# A minibinder against a DUF2087 protein

The binder covers a patch of helix and loop on a DUF2087 domain-containing protein from Actinomycetes, where nonpolar side chains lie among arginines and a lysine. The binder has 64 residues and three helices. All structures and changes in binding described here are computed, not measured.

Target: MTQGQAGVDRARALADPASFDEIADPGLRRVLRAYLVRGRLPVVPRGGAKRSLLLAYLATAFEPGVRYPESEVNSIVGTWNPDVAALRRYLVDEGLLARQDSVYWRCGGWV

Starting binder: QFEKYYRMFSSMTSREELLEFAQDLIRKVEEYEDEDDDDDDDDDFIEDYKELINFLDYYLLVQQ

A model of the two together, with the target as the first chain:
């Protein structure tokens, strides 16, 4: 199993409503219920704490210590929304992923 | 905008999945609108969801 496929599997699990019930933080739980719809993220919060919480949660699809080529990042974030370039940018801008030479790795996120 | 919606819907494998997605969007719109005074939360995802629902109705009508 590739690291990209493991990330896809984690991405799908993160967006599964069964996972929301196990979130202790009610603020995060509320954001997940509002913005994740049957495994997809049709819209991204426009900013503020909601956006930061949501992106930090989704960043956990990426395993610490793993380096992902851009194509694998696209496969992972593409499970949520086809605008993969926007999602990559959001994750980097929030300090959740870092990148160099089209290779990405996790540098933040929910624990 | 409509291209993003089309791409997302075309990635779903069945009409049943599309209908369930629409039902969940409708439920979220209804749930959020039950909070009567929550206009201008600096977030307008309800309007985006209403737009999605309208497009999905059209998409399902023309789908083979």
């Amino acid at each position: 199993m590739t690291q990209g496929q493991a990330g896809v599997d984690r991405a799908r699990a993160l967006a599964d409503p069964a996972s929301f019930d196990e979130i202790a933080d009610p603020g995060l739980r509320r954001v997940l219920r509002a913005y994740l719809v049957r495994g997809r993220l049709p819209v991204v919060p426009r900013g503020g704490a909601k956006r930061s919480l949501l992106l930090a949660y989704l960043a956990t699809a990426f395993e610490p210590g793993v380096r992902y080529p851009e194509s694998e990042v696209n496969s992972i974030v593409g499970t949520w929304n086809p605008d993969v370039a926007a999602l990559r940018r959001y994750l980097v801008d929030e300090g959740l992923l870092a990148r160099q030479d089209s290779v990405y790795w996790r540098c933040g996120g929910w624990v | 905008q409509f291209e993003k919606y089309y791409r997302m819907f075309s990635s779903m494998t069945s009409r049943e999945e599309l209908l369930e997605f629409a039902q969940d969007l409708i439920r979220k719109v209804e749930e959020y609108e039950d909070e009567d005074d929550d206009d201008d939360d600096d977030d307008d995802f309800i309007e985006d969801y209403k737009e999605l629902i309208n497009f999905l109705d059209y998409y399902l009508l023309v789908q083979q």

The target's A34, Y35, V37, P42, V43 and P82 supply nonpolar surface, and its R38, R40 and R46 pair with acidic binder residues. Each mutant is made from the best design so far and compared with it. Replacements are always in the binder.

## R7→K

R7, in helix 1, rests on the target's P82 and hydrogen-bonds to its backbone. Predicted affinity is essentially unaltered. K7 keeps the contact without the hydrogen bond, which suggests that the bond contributes little. R7 stays.

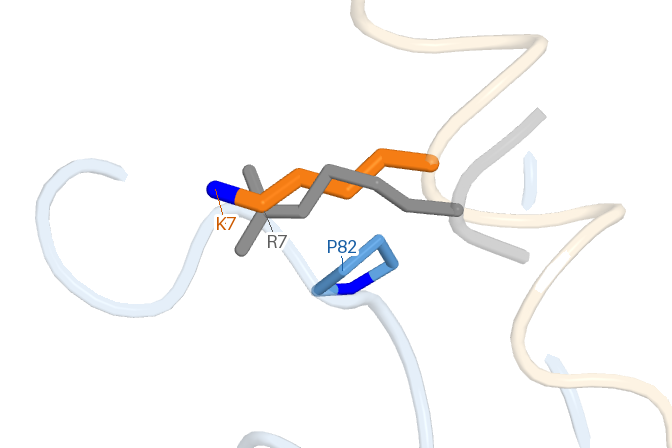
R7→K beside the target's P82, with the old side chain gray, the new one orange and target residues blue. Only one of the repeated predictions is pictured each time, with dashes for its possible hydrogen bonds; a bond that most other predictions lack is treated as absent in the text.

## R7→F/L25→F

R7 meets the target's P82, and L25, in helix 2, lies against the target's V37. Carrying both phenylalanines, the modelled complex appears far less stable. The binder cannot be placed reliably, so the new contacts are unknown. A ring may crowd the space by V37, though either replacement could be responsible.

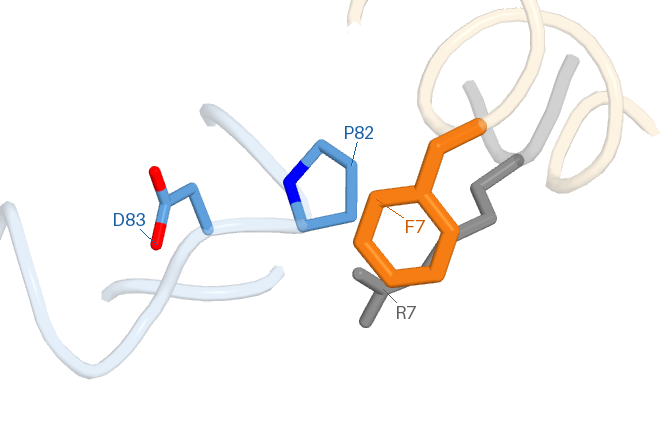
R7→F with the target's P82 and D83.

## M8→F/K28→S

M8, in helix 1, touches the target's P42 and P82. K28, in helix 2, touches the target's V37 and hydrogen-bonds to the backbone of R33. For this mutant, predicted affinity stays about level.

F8 reaches the target's R40, L41, P42 and N81, and S28 bonds to the backbone of A34. The binder's Y32 and D42 also engage the target's K50. Gains may offset the lost P82 and V37 contacts, and neither replacement is kept.

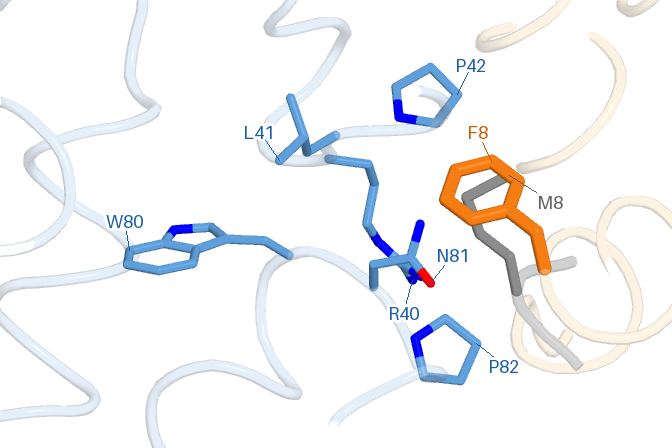
M8→F among the target's R40, L41, P42, W80, N81 and P82.

## K28→F/Y58→K

K28 sits by the target's R33 and V37, while Y58, in helix 3, makes no lasting contact with the target. All told, this mutant is predicted to bind much more weakly, and its position is uncertain. Phenylalanine cannot donate the lysine's hydrogen bond, and losing Y58 might also disturb the binder's own fold.

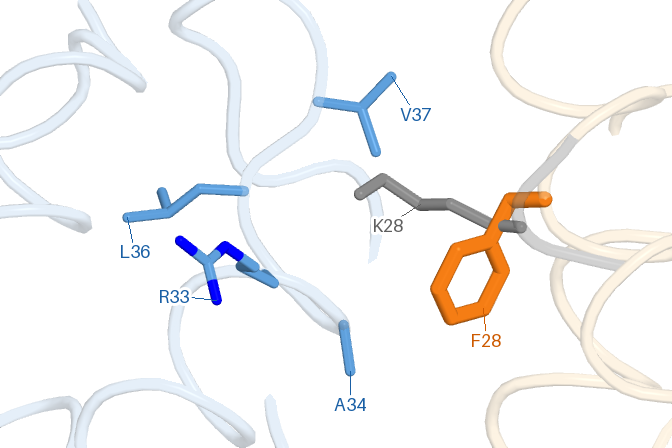
K28→F near the target's R33, A34, L36 and V37.

## L25→W/D48→Y

L25 contacts the target's V37. D48, in helix 3, touches the target's V43 and forms a salt bridge with R46. With these replacements, predicted binding comes out far weaker, and no dependable complex emerges. Extra bulk by V37 and the loss of the charge facing R46 are both plausible causes.

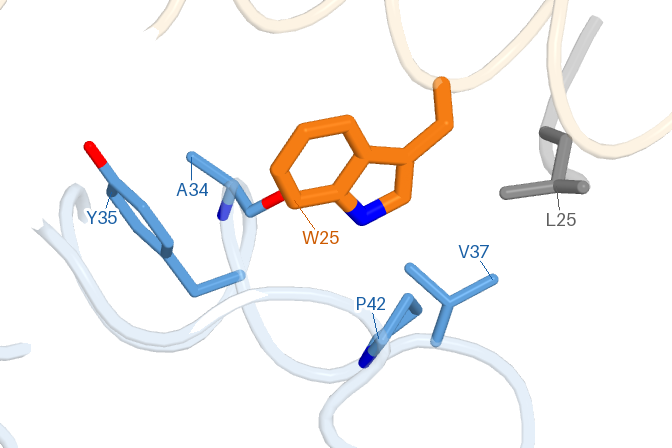
L25→W with the target's A34, Y35, V37 and P42.

## R7→Y/E20→L

R7 bonds to the target's P82, and E20, in helix 2, forms a salt bridge with the target's R38. Predicted affinity is roughly unchanged, so neither replacement is adopted.

Y7 still lies on P82 and L20 on R38, without the polar links. The binder's D24 may be partner enough for R38. A ring seems tolerable at position 7, which shifts suspicion for the R7→F/L25→F result toward F25.

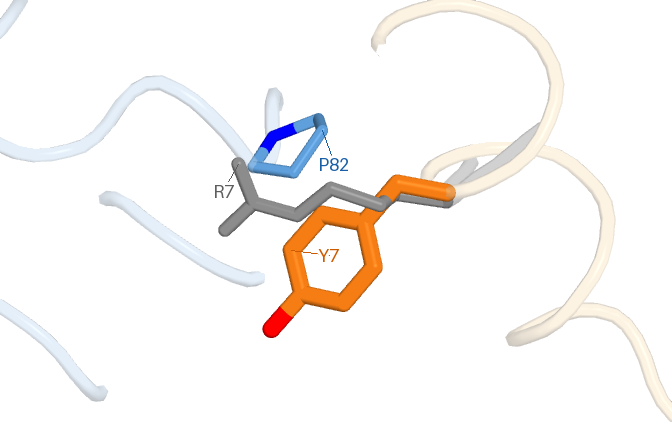
R7→Y beside the target's P82.

## K4→E

K4, in helix 1, only grazes the target's P82 and D83. Carrying the reversed charge, the modelled complex appears about as stable as before. E4 sits near the like-charged D83, but water probably screens the repulsion at this edge. K4 stays.

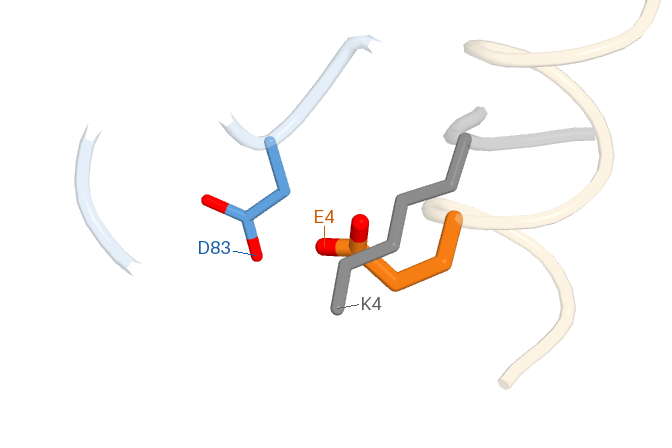
K4→E near the target's D83.

## F45→E/D48→F

In helix 3, F45 covers the target's A34 and Y35, and D48 pairs with the target's R46. For this mutant, predicted affinity falls sharply, with no trustworthy placement. The pair puts a charge against nonpolar surface and takes one away from an arginine, and either mismatch could be costly.

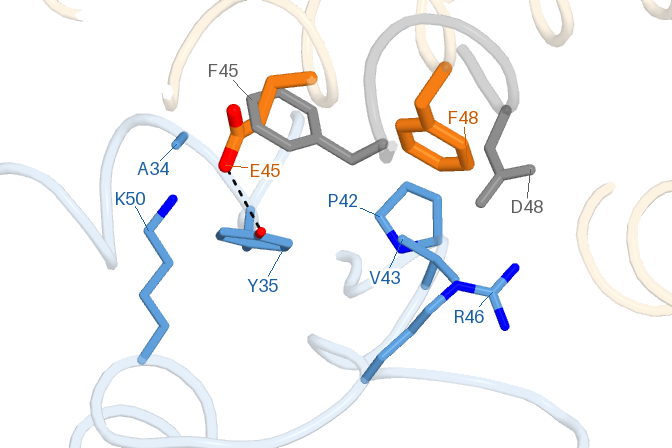
F45→E/D48→F with the target's A34, Y35, P42, V43, R46 and K50.

## E17→D/F21→L

In helix 2, E17 forms a salt bridge with the target's R40, and F21 nestles among the target's V37, R38, R40 and P42. All told, the mutant is expected to bind more weakly, and how it docks is unclear. Both side chains shrink, so D17 may fall short of R40, or L21 may underfill the ring's site.

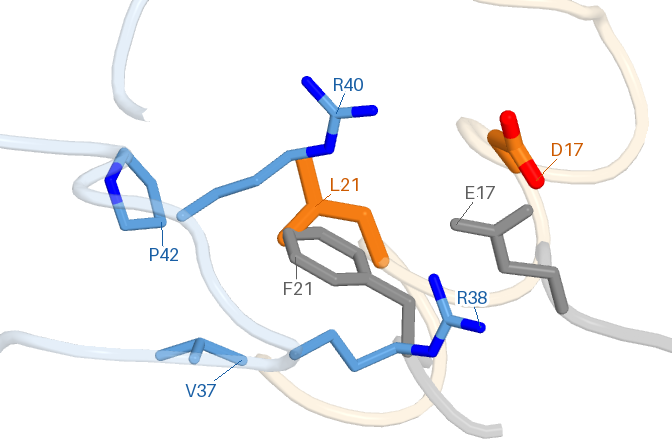
E17→D/F21→L with the target's V37, R38, R40 and P42.

## R7→K/K28→Y

R7 and K28 hydrogen-bond to the target's backbone at P82 and R33, respectively. With this pair, predicted binding comes out weaker, and the binder finds no reliable position. R7→K alone is neutral, so Y28 is the likelier cause. Position 28 seems to accommodate lysine or serine more readily than a ring.

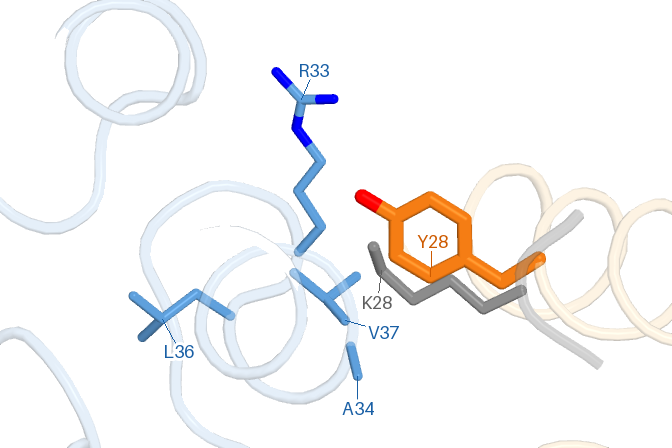
K28→Y near the target's R33, A34, L36 and V37.

## S11→T/D42→I

S11, in helix 1, hydrogen-bonds to the target's R40, while the binder's D42, in helix 3, has no persistent partner on the target. Predicted affinity is improved, and this becomes the best design so far.

T11 retains the bond, I42 makes no regular target contact, and the binder's E47 gains a salt bridge with the target's R46. Threonine may steady the R40 contact, or removing an acid may ease repulsion within a very acidic stretch of the binder. The two effects cannot be separated.

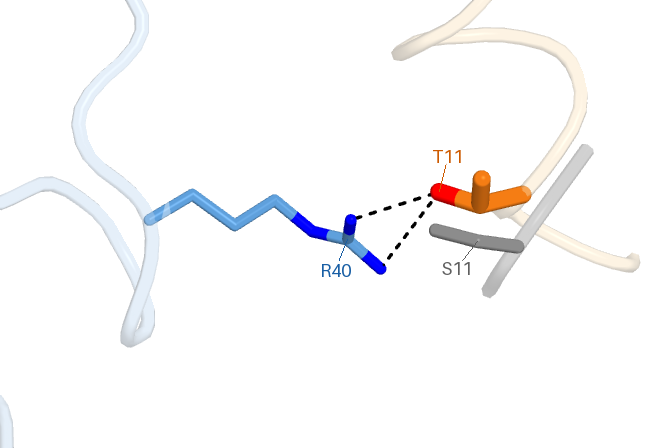
S11→T beside the target's R40.

## D24→E/L25→Q

In helix 2, D24 forms a salt bridge with the target's R38, and L25 leans on the target's V37. Carrying these replacements, the modelled complex appears much less stable, and its geometry is unresolved. Glutamine is a polar partner for a valine, and the longer E24 may align poorly with R38.

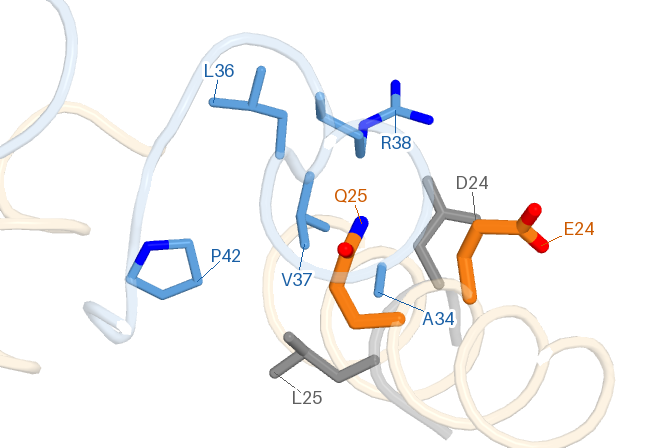
D24→E/L25→Q, laid onto the earlier design's pose, with the target's A34, L36, V37, R38 and P42.

## M8→L

M8 now touches the target's R40, P42 and P82. For this mutant, predicted affinity rises, and L8 is carried forward.

L8 keeps P42 and P82 but leaves R40. The binder's T11 adds a backbone hydrogen bond to R40 and a contact with P82, while its K4 leaves the target's D83. The more compact leucine probably lets helix 1 settle more snugly.

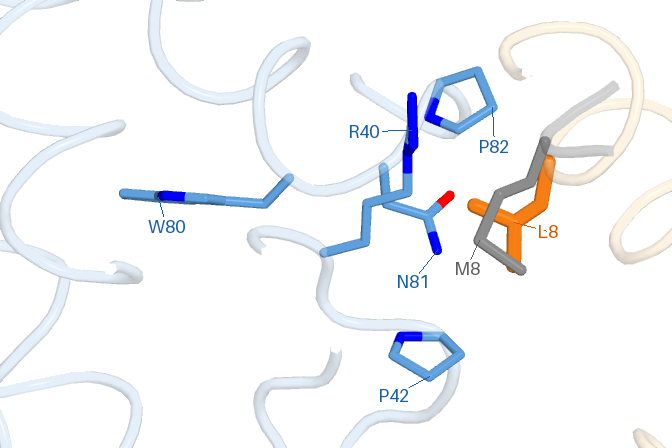
M8→L among the target's R40, P42, W80, N81 and P82.

## R7→A/D48→N

R7 now forms a salt bridge with the target's D83 as well as bonding to P82, and D48 pairs with the target's R46. All told, this mutant is predicted to bind more weakly.

A7 merely touches P82, and N48 touches the target's V43. Both salt bridges vanish, as does that between the binder's E47 and R46. Position 7 has tolerated other changes, so the lost charge at 48 is the stronger suspect, though alanine may also cost something.

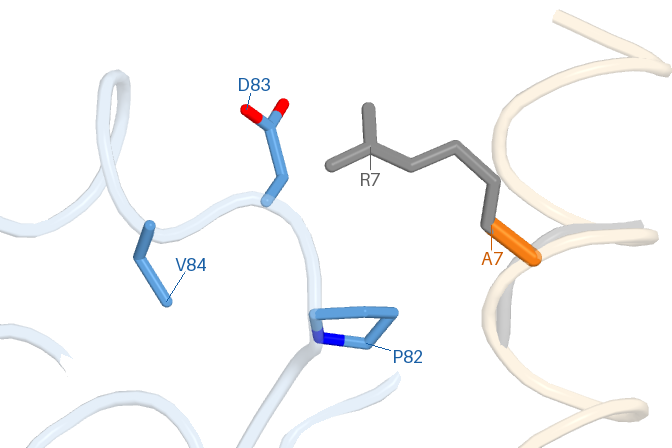
R7→A with the target's P82, D83 and V84.

## D48→S/L52→K

In helix 3, D48 pairs with the target's R46, and L52 rests on the target's P42. With these replacements, predicted binding comes out much weaker.

S48 touches the target's V43 and K52 still meets P42, but the binder's D44, E47 and position 48 all lose their links to R46. Removing an acid and adding a lysine probably suits this positive surface poorly.

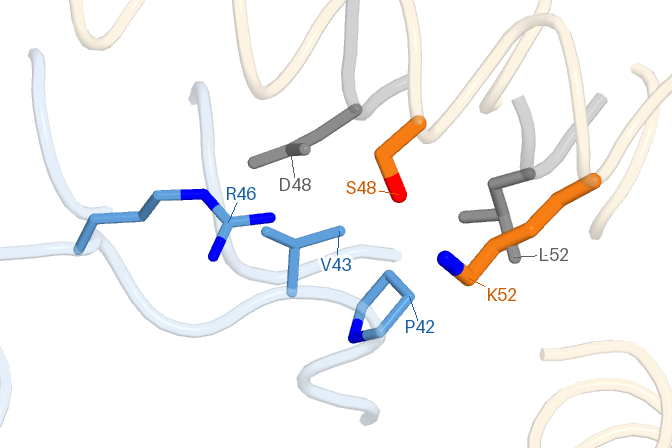
D48→S/L52→K with the target's P42, V43 and R46.

## M12→Y/F21→N

M12, in the loop after helix 1, lies along the target's R40, and F21 spans the target's V37, R38, R40 and P42. Predicted affinity is severely compromised, with no credible docked arrangement. A small polar asparagine would leave the ring's site poorly covered, consistent with the loss in the mutant containing F21→L, though Y12 may contribute.

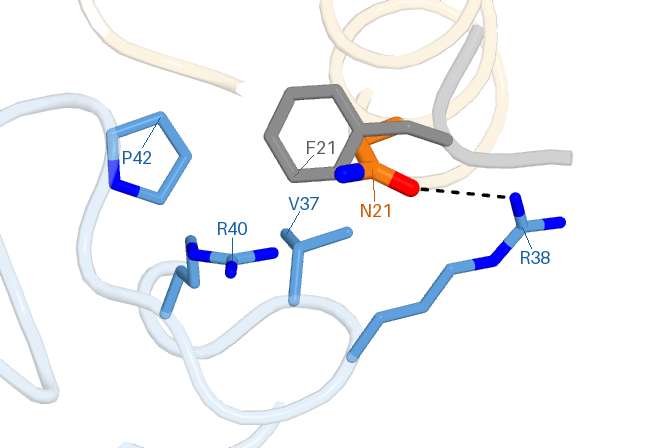
F21→N among the target's V37, R38, R40 and P42.

## Y5→E/L8→Y

In helix 1, Y5 brushes the target's V43, and L8 touches the target's P42 and P82. Carrying this pair, the modelled complex appears far less stable.

E5 has no regular target contact, while Y8 spreads over the target's R40, P42, N81 and P82. The binder loses R7's bond to P82, T11's backbone bond to R40 and E47's salt bridge with R46. Phenylalanine was tolerated at position 8 in an earlier background, so size alone is an incomplete explanation. The added hydroxyl or the loss of Y5 may matter.

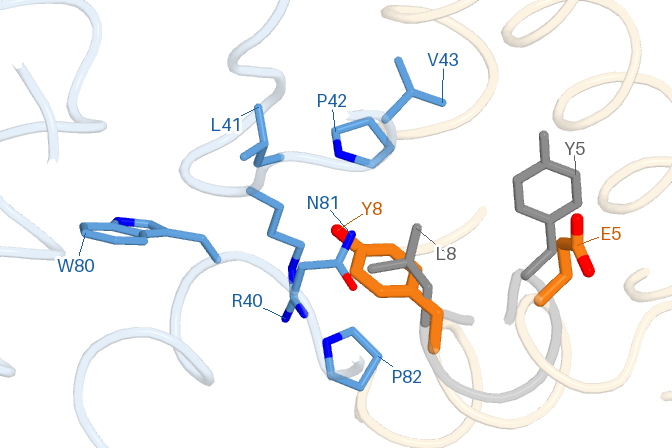
Y5→E/L8→Y with the target's R40, L41, P42, V43, W80, N81 and P82.

## T13→P/F45→L

T13, in the loop after helix 1, makes no sustained target contact, and F45 covers the target's A34 and Y35. For this mutant, predicted affinity rises, and both replacements are kept.

L45 retains those contacts and adds the target's V43. The binder's D41 and I42 now engage the target's K50, although E47 lets go of R46. Leucine may seat helix 3 better, and P13, still clear of the target, may stiffen its loop. Neither is tested alone.

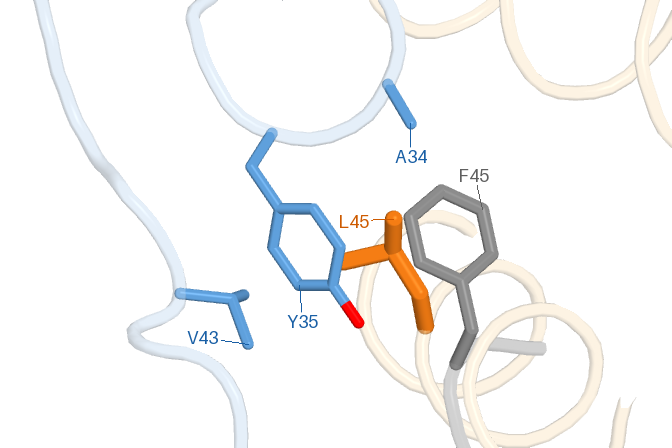
F45→L with the target's A34, Y35 and V43.

## D39→E/L52→I

D39, in the loop before helix 3, forms a salt bridge with the target's K50, and L52 now only skims the target's P42 and V43. All told, this mutant is predicted to bind more weakly.

E39 and I52 make much the same contacts, so local interactions do not explain the drop. Farther away, T11 loses its backbone bond to the target's R40 and its contact with P82, and E17 loses its salt bridge with R40, perhaps through a shift of the binder.

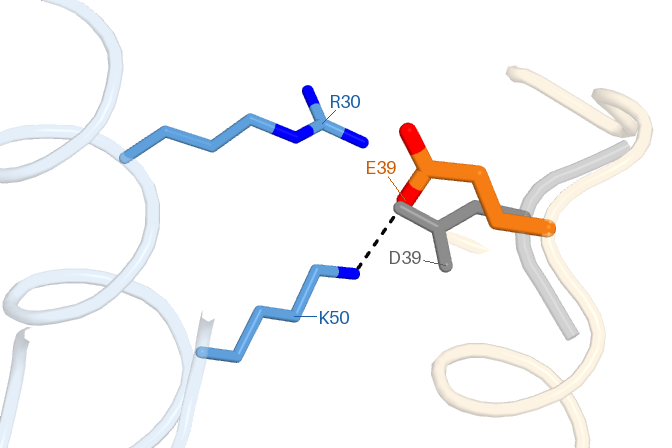
D39→E with the target's R30 and K50.

## The resulting design

The best design overall carries M8→L/S11→T/T13→P/D42→I/F45→L. It is predicted to bind far better than the starting binder, and its interface is modelled with confidence.

Final binder: QFEKYYRLFSTMPSREELLEFAQDLIRKVEEYEDEDDDDDDIDDLIEDYKELINFLDYYLLVQQ

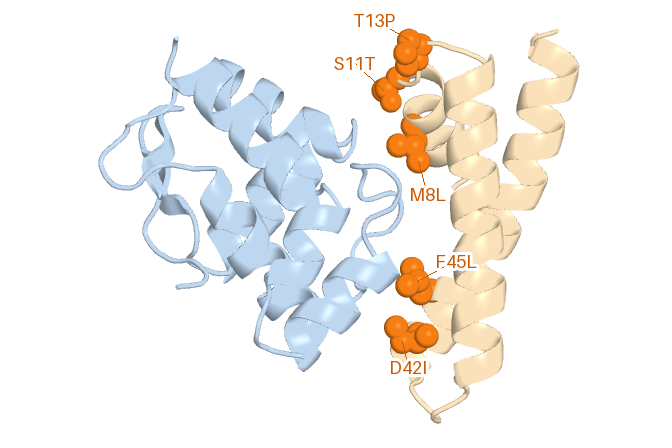
The whole final complex, with the target pale blue, the binder pale orange and side chains that differ from the start as orange spheres.

## What this target wants

The predictions favor a closely fitted nonpolar center: the binder's L8 on the target's P42, F21 between V37 and P42, L25 on V37, and L45 over A34, Y35 and V43. Only leucine at position 8 gives a gain in isolation, so the other preferences are less certain.

Around that center, they favor acids facing the target's positive residues: the binder's E17 at R40, D24 at R38, D48 at R46, and D39 and D41 at K50. Hydrogen bonds run from the binder's T11 to R40, and from K28, Y32 and Y49 to the target's backbone at R33 and A34. Binder positions 4, 7 and 20 appear more forgiving.

The predictions argue against removing the acid at binder position 48, shrinking F21, placing rings at 25 or 28, and putting polar side chains at 25, 45 or 52.